Researcher: The target is 3-hydroxyacyl-ACP dehydratase from Bacteroidota, with this sequence: MLKFIPQRYPVVMIDTLIDCNEKETRTSLTIEPDNMFSENGIFTEAGLMENIAQTAASKVGYECMLLNKPVPPGFIGAVKNLQVFQFPKVGDTINTRISIENEVFGITLISGSVFLNGQEIASAEMKIVLNGTTL

The starting minibinder is: QYTFSELFYEFPAMFPSGLSEEEAKRLGKIKHKVLRLFLRGALSEEIAKLFSKIPETAEEREEFLKKMEEALQ

This is the structural model for those sequences.
């Protein structure tokens, strides 16, 4: 997993890249007791945001690996309409799916959904800036 | 239950290499607090600018970590 994303311990918020194709990318995360983005046994909105963003980054990293290109540093440019319906707890395993909606001039628009036990618990739209403009 | 409006921000995707275990844990906690403030619309411009550039030397990092931890209390 670490070879596909720029994030490293202790801020990696995905465990496994389950599937990556043109339609969607799917990951899983089991929320460990020492997860840095959990408070009082609850994985927070910041954790959910990072989980979705890192799922999107893993698609780019996987594709870069297939093309034998270095993984870009990646930035999160905007978060739109992050909705959290239920917060997962330490011990839970979440499954995240993302779809690329559009790519224009180095900006990728994605939509993402997080599932716990088959139920959607969070959704977001994000604009991801890759091959980064330094800022 | 929770809905967050569109927010623009920039943050480093990677921490510097060579961090001690203690430094990495402190930065992870700081990043978590910064992101929570960001998502709530409560992140000050001063804190955002400070967090945007993590120092590369251990001496500068210790002062940076103390500043961030104090600011985020």
């Amino acid at each position: 997993m670490l070879k596909f994303i720029p994030q490293r311990y202790p801020v990696v918020m995905i465990d496994t890249l389950i599937d990556c194709n043109e339609k969607e990318t799917r990951t899983s995360l089991t929320i460990e007791p020492d997860n840095m983005f959990s408070e009082n046994g609850i994985f927070t909105e910041a954790g959910l945001m990072e989980n979705i963003a890192q799922t999107a980054a893993s698609k780019v990293g996987y594709e870069c690996m297939l093309l034998n290109k270095p993984v870009p540093p990646g930035f999160i440019g905007a978060v739109k309409n992050l909705q959290v319906f239920q917060f997962p707890k330490v011990g839970d395993t979440i499954n995240t799916r993302i779809s690329i909606e559009n790519e224009v001039f180095g900006i990728t628009l994605i939509s993402g959904s997080v599932f716990l036990n088959g139920q959607e618990i969070a959704s977001a739209e994000m604009k991801i800036v890759l091959n980064g403009t330094t800022l | 239950q929770y809905t967050f409006s569109e927010l623009f921000y920039e943050f480093p995707a990677m921490f510097p290499s060579g961090l001690s275990e203690e430094e990495a844990k402190r930065l992870g906690k700081i990043k978590h607090k910064v992101l929570r403030l960001f998502l709530r619309g409560a992140l000050s411009e001063e804190i955002a600018k400070l967090f945007s550039k993590i120092p590369e030397t251990a001496e500068e990092r210790e002062e940076f970590l103390k500043k961030m931890e104090e600011a985020l209390q």

Modeller: All structures and outcomes here are computed predictions rather than measurements, and real binding may differ.

Researcher: What do the binder swaps Q1G, S5T, E6W and E10L do to binding?

Modeller: Predicted binding is about unchanged, so the starting design remains the running best. Gly1 drops the backbone hydrogen bond Gln1 makes with target Val84, and Trp6 trades Glu6's packing against target Lys80 for glancing contacts. Binder positions 5 and 10 hardly engage before or after.

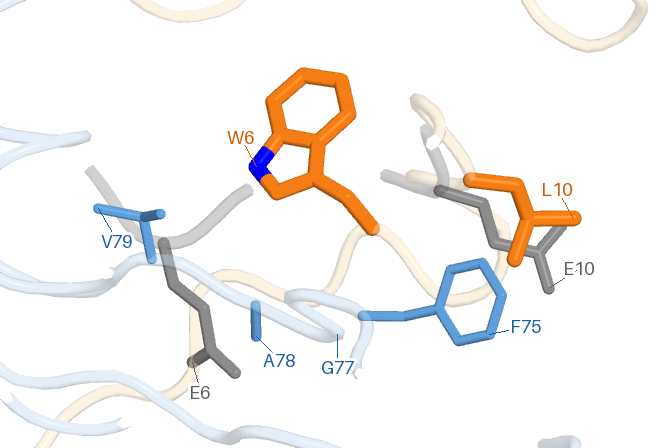
E6W and E10L near target Phe75, Gly77, Ala78 and Val79, with old side chains gray, new ones orange and target residues blue. In every panel, a dashed line is a polar contact in that particular model; some don't hold up in repeat predictions, and the text doesn't count them.

Researcher: Is the binder improved by Q1Y, F4W, E6W and M14F?

Modeller: It appears not; predicted binding worsens. The binder shifts, and none of the new residues keeps a steady contact. Losses include Phe4's packing against target Glu45 and Leu82 and its backbone bond to Leu82. The bulkier rings may fit poorly along the target's strand.

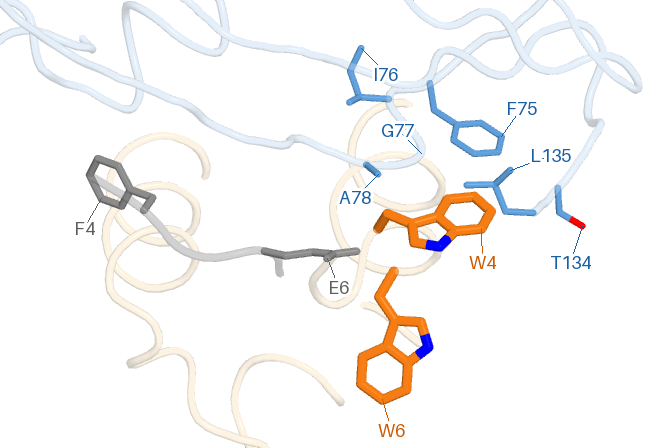
F4W and E6W in overlaid poses, near target Phe75 to Ala78.

Researcher: Does binding rise after Y2F, Y9F, E10D and M14E?

Modeller: No, it is predicted to stay flat. Phe2 loses Tyr2's contacts with target Val84 and Phe87. Binder Phe9 gives up a backbone bond to target Gly77 but still lies against Met49, and Glu14 meets target Pro6 as methionine does. The contacts don't explain why the losses are tolerated.

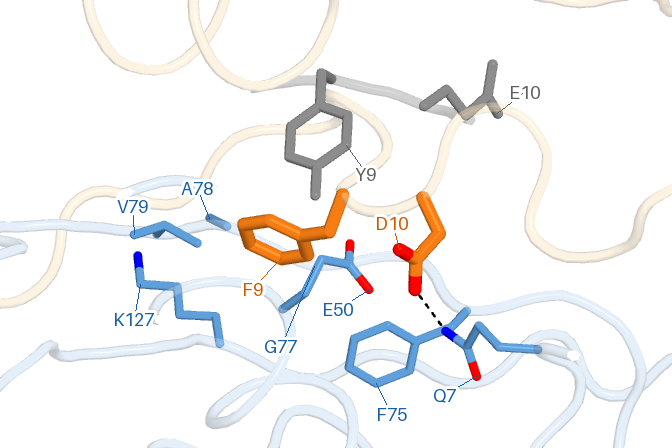
Y9F and E10D in overlaid poses, near target Phe75, Gly77, Ala78 and Val79.

Researcher: What consequence do A13M, M14N, F15P and K31R have?

Modeller: Predicted binding becomes stronger, and this variant is now the running best. Where Ala13 only grazes the target, Met13 settles against Ala53, Gly74, Phe75 and Ile76 and forms a backbone bond with Gly74. Asn14 hydrogen-bonds to that same glycine's backbone, and Pro15 meets target Tyr9 instead of Val11. Arg31 keeps the contact with target Phe37 and adds a salt bridge to Glu50. Filling a nonpolar patch and pairing charges could both help, though no swap is isolated.

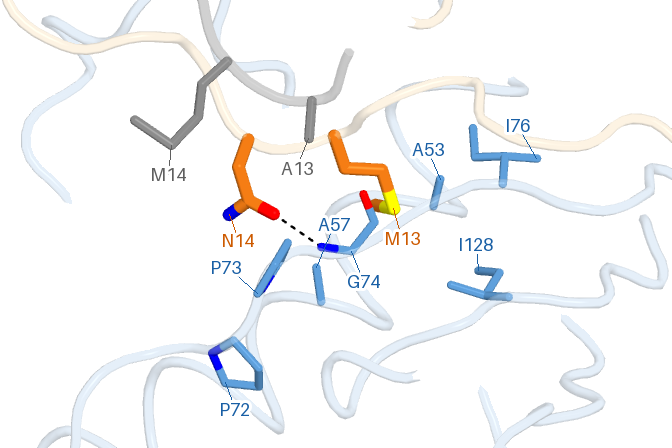
A13M and M14N among target Ala53, Ala57, Pro73, Gly74 and Ile76.

Researcher: Is that design improved by F4E, F8H, P12I and P15W?

Modeller: It appears not; modelled binding hardly changes. Glu4 gains packing with target Val79 and Lys80, Ile12 adds a backbone bond to target Gln7, and Trp15 spreads over target Gln7, Arg8 and Val11. However, binder Phe11 and Asn14 lose their hydrogen bonds to target Ile76 and Gly74, so gains and losses may cancel.

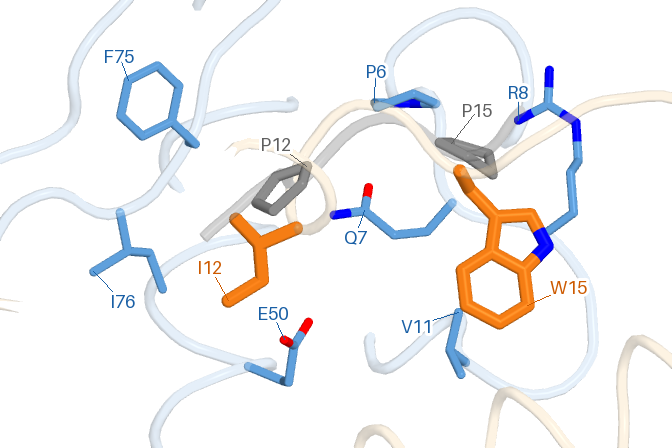
P15W and P12I beside target Gln7, Arg8, Val11 and Phe75.

Researcher: Does binding rise with F8L, L35K, R36K and L39T?

Modeller: No, predicted binding falls sharply, and no reliable bound arrangement emerges. In the running best, Leu35 rests on target Phe37, Leu39 sits against a patch including target Met49, Val79 and Leu82, and Arg36 pairs with target Glu39 and Glu45. Replacing the leucines with charged or smaller polar residues plausibly spoils the helix's nonpolar face.

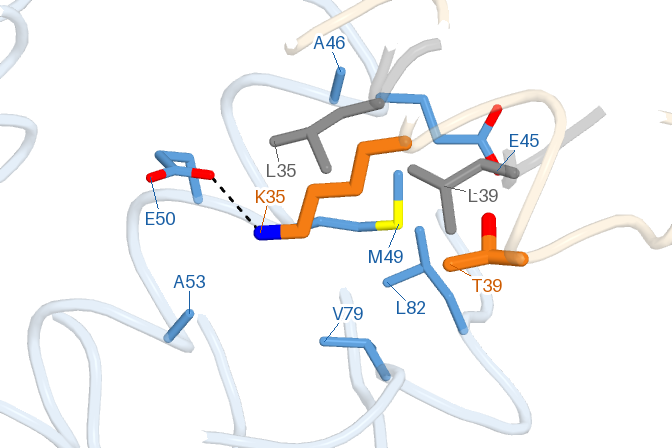
L39T and L35K with target Glu45, Ala46, Met49, Val79 and Leu82.

Researcher: What happens to binding with Y2L, E10L, M13L and L27P?

Modeller: It is expected to weaken. The binder moves, Leu13 retains none of Met13's contacts, Leu2 leaves target Phe87, and Pro27 leaves target Tyr9. Branched leucine may fit less well than flexible methionine, and proline may distort the helix.

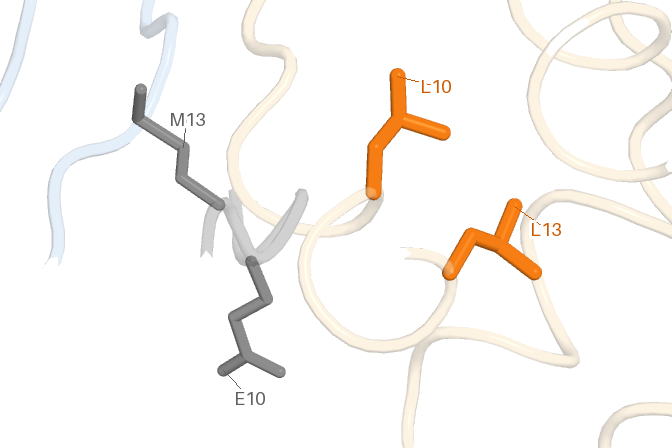
M13L and E10L in overlaid poses, with no target residue near enough to draw.

Researcher: Do Y9L, R31M, H32M and R40Y improve the binder?

Modeller: It appears not; predicted binding is far worse. Met31 cannot keep the salt bridge to target Glu50, and Tyr40 replaces the one to target Glu45 with a hydrogen bond and packing. Met32 still touches target Phe37 and Glu39 but loses His32's hydrogen bonds to target Met36 and Thr44. This acidic surface seems to need more than nonpolar contact.

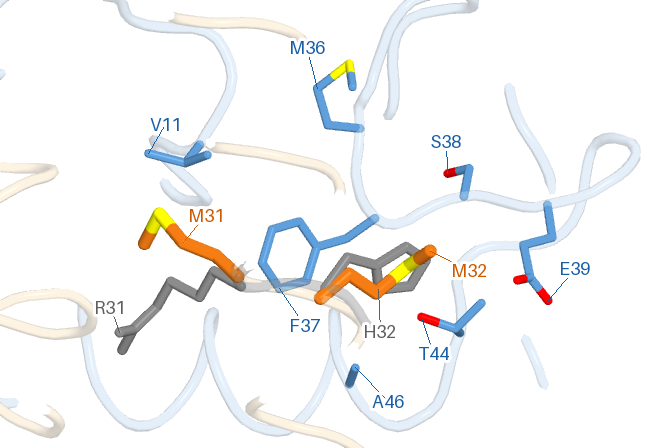
H32M and R31M near target Val11, Met36, Phe37, Glu39 and Thr44.

Researcher: Tell me whether binding rises after Y2F, E10F, F11I and A24R.

Modeller: Yes, it rises in the prediction, making this the running best. Phe2 moves from target Phe87 to Glu45 and Leu82, bonding to the latter's backbone. Phe10 covers target Phe75, Gly77 and Val129, a nonpolar surface that probably suits a ring better than the loosely placed Glu10. Ile11 keeps the backbone bond to target Ile76 and adds packing there, while Arg24 reaches target Pro10, which alanine only brushes. The credit belongs to the set.

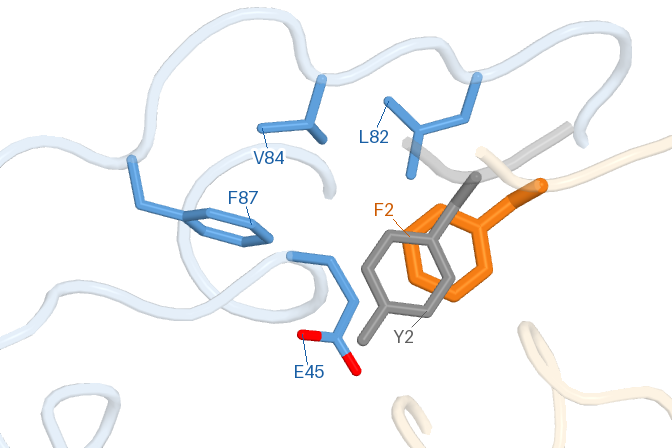
Y2F with target Glu45, Leu82, Val84 and Phe87.

Researcher: What is the consequence of L7M, F10Y, R31E and L39I?

Modeller: Computed binding becomes much weaker. Glu31 loses the salt bridge to target Glu50, which may now repel it. The binder repositions: Tyr10 leaves target Val129, and binder positions 2, 5 and 7 lose their backbone bonds, though others form further along. Ile39 keeps much of leucine's packing.

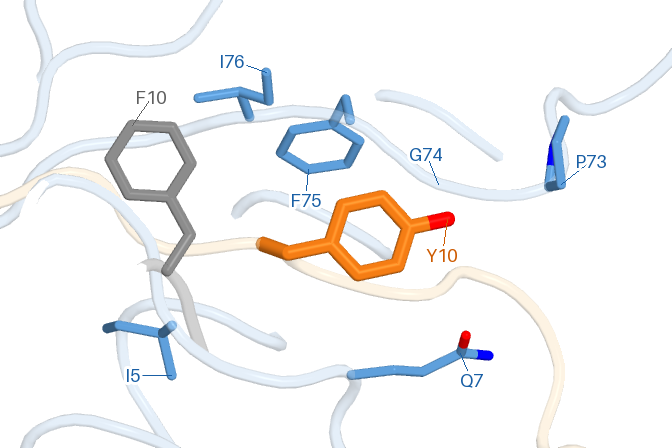
F10Y in overlaid poses, near target Gln7, Gly74 and Phe75.

Researcher: Is the binder better with F2M, P12D, R24K and R36F?

Modeller: Apparently not; predicted binding worsens greatly. Phe36 touches target Glu45 but cannot reproduce arginine's salt bridges to Glu39 and Glu45, a likely cost. Asp12 loses proline's packing against target Phe75, Lys24 only skims target Pro10, and Met2 moves to target Val84 and Phe87.

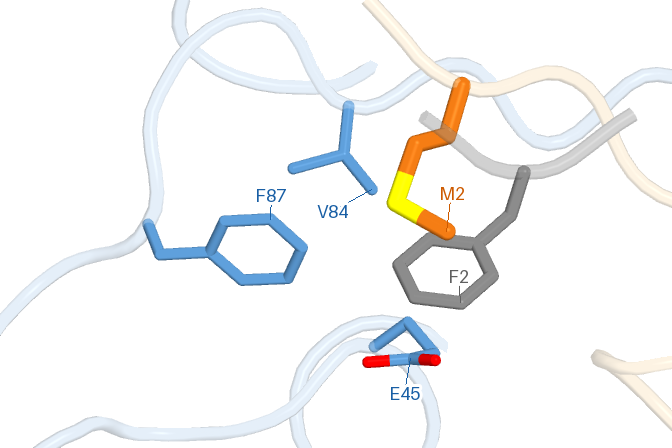
F2M in overlaid poses, beside target Glu45, Val84 and Phe87.

Researcher: Does binding increase after S5T, P12V, P15A and H32Q?

Modeller: No, it is predicted to fall steeply. Gln32 preserves the hydrogen bond to target Met36 but not the one to Thr44, suggesting that histidine's ring is better shaped to reach both. Thr5 loses the backbone bond to target Val79, and the proline replacements give up packing against target Phe75 and Tyr9.

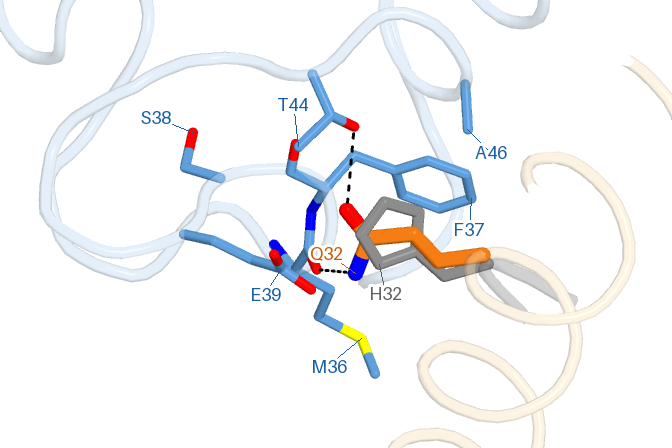
H32Q among target Met36, Phe37, Glu39 and Thr44.

Researcher: How do F2L, P16Y, L27M and L35F affect binding?

Modeller: Modelled binding becomes weaker. Phe35 keeps leucine's partners and adds target Ala46, and Tyr16 finds target Gln7 and Val11. But Leu2 leaves target Leu82, Met27 leaves target Pro10, and binder Ser5 and Asn14 lose their hydrogen bonds. The added packing apparently does not compensate.

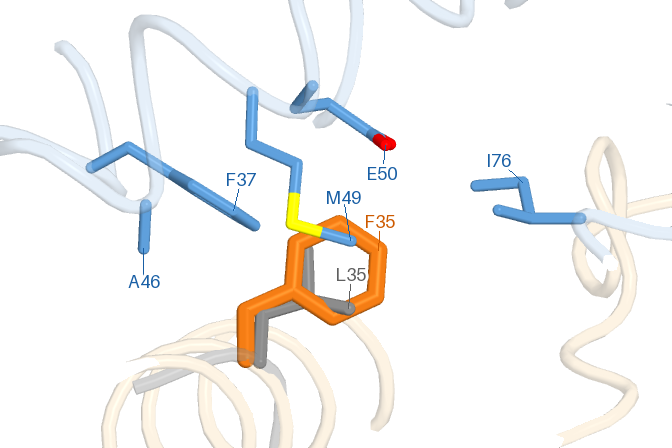
L35F with target Phe37, Ala46, Met49 and Glu50.

Researcher: Is the design improved by M13Q, N14I, P16V and I54L?

Modeller: It appears not; expected binding is far worse. Met13 by now reaches target Ala53, Ala57, Gly74, Phe75, Ile76 and Ile128, whereas Gln13 keeps only Phe75. A polar amide probably suits that greasy pocket poorly. Ile14 lacks asparagine's hydrogen bond to target Gly74. Val16 gains packing with target Arg8 and Tyr9, and binder position 54 stays out of contact.

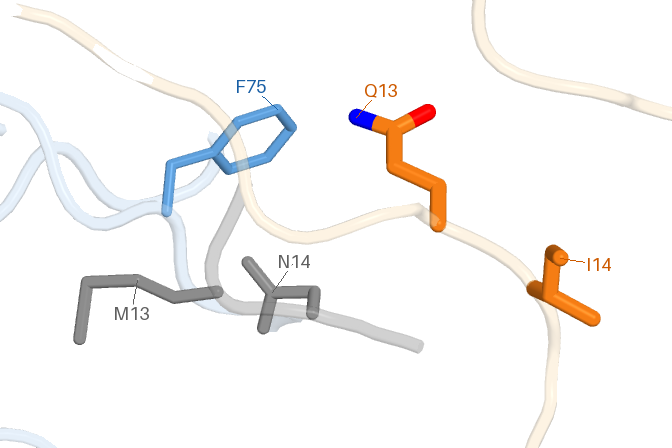
M13Q and N14I in overlaid poses, beside target Phe75.

Researcher: Does binding rise after F10A, P15I, L27N and L35K?

Modeller: No, predicted binding drops greatly, and the binder cannot be placed with confidence. Ala10 removes the ring covering target Phe75 and Val129, while Lys35 puts a charge where leucine lies against target Phe37, Met49 and Glu50. Either could hurt, as could disturbing the contacts of binder Pro15 and Leu27 with target Tyr9 and Pro10.

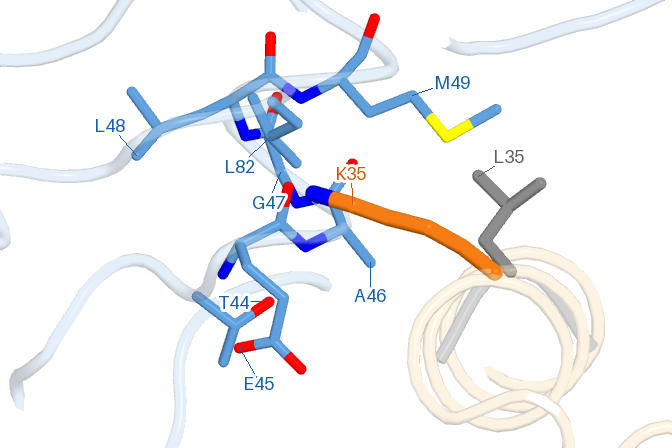
L35K laid onto the earlier pose, near target Glu45, Ala46, Met49 and Leu82.

Researcher: What consequence do F4V, L7V, F8E and Y9K have?

Modeller: Predicted binding becomes stronger, and this variant takes over as the running best. The backbone pairing realigns: Val4 leaves target Lys80 to bond with Asn81 and Leu82, Val7 bonds with target Val79 instead of Gly77, and Lys9 takes up target Gly77. Binder Phe2 moves its backbone bond to target Val84, while Glu8 hardly touches anything. Valine favors strands, which may support this alignment and outweigh the lost salt bridge between binder Glu6 and target Lys127.

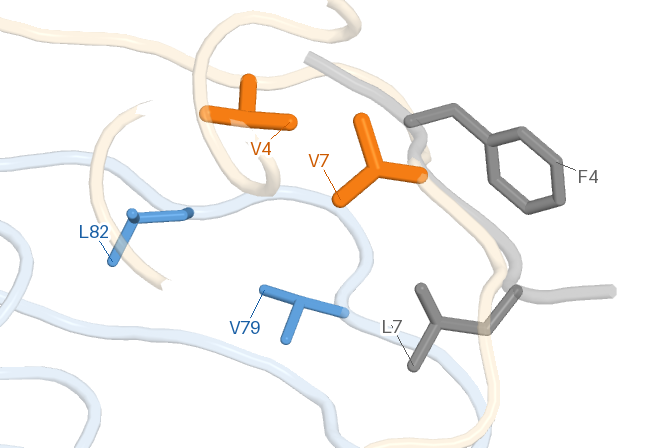
F4V and L7V in overlaid poses, with target Val79 and Leu82.

Researcher: Is that binder improved by F10D, I11R, R31S and L35R?

Modeller: It appears not; predicted binding is much worse, with no dependable pose. Charges replace the nonpolar binder residues facing target Phe75, Ile76 and Met49, and Ser31 cannot form a salt bridge with target Glu50. Strand and helix probably both suffer, but their shares cannot be separated.

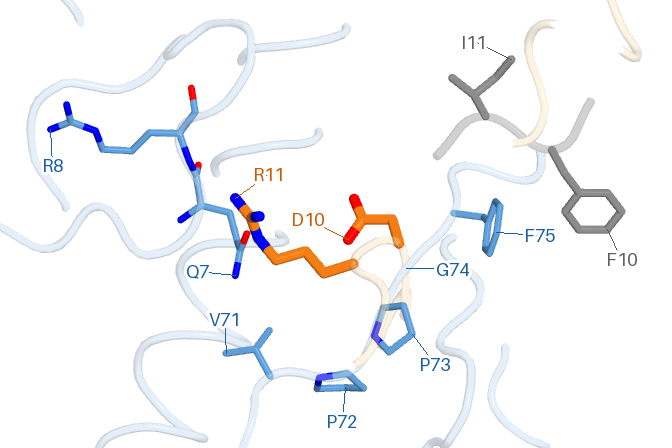
F10D and I11R laid onto the earlier pose, near target Gln7, Pro73, Gly74 and Phe75.

Researcher: Which design is best overall?

Modeller: The one carrying A13M, M14N, F15P and K31R, then Y2F, E10F, F11I and A24R, then F4V, L7V, F8E and Y9K. It is predicted to bind far better than the start, with a confidently modelled interface.

Its sequence is: QFTVSEVEKFIPMNPPSGLSEEERKRLGKIRHKVLRLFLRGALSEEIAKLFSKIPETAEEREEFLKKMEEALQ

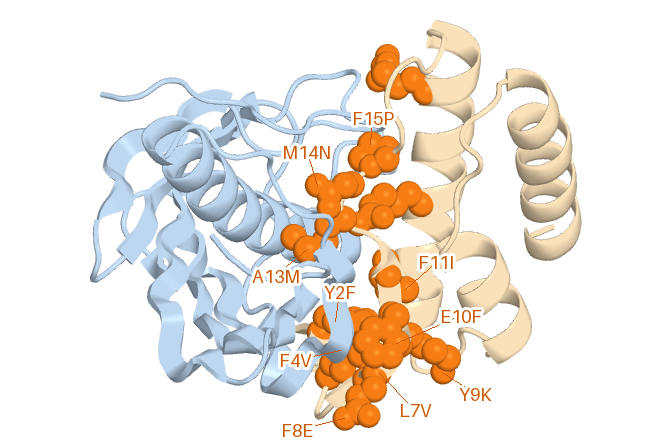
The whole final complex, with the target pale blue, the binder pale orange and side chains that differ from the start as orange spheres.

Researcher: What does this target want from a binder?

Modeller: The predictions favor a binder whose backbone pairs along target Gly74 to Val84, with valines at binder positions 4 and 7 and isoleucine at 11. Nonpolar side chains build on that pairing: Phe2 against target Leu82 and Phe87, Phe10 and Pro12 against target Phe75, and Met13 in the pocket by target Ala53, Ala57 and Ile128. Binder Asn14 adds a hydrogen bond, while Pro15, Arg24 and Leu27 cover the target's Tyr9 and Pro10 loop.

On the binder's helix, they favor leucines at 35 and 39 against target Met49, histidine at 32 bonding to target Met36 and Thr44, and arginines at 31, 36 and 40 for target Glu50, Glu39 and Glu45.

They disfavor a positive charge at binder position 35, replacing Met13 or His32, removing those arginines, and crowding the first strand with larger rings. Since the swaps all come in groups, each preference for a single position remains an inference.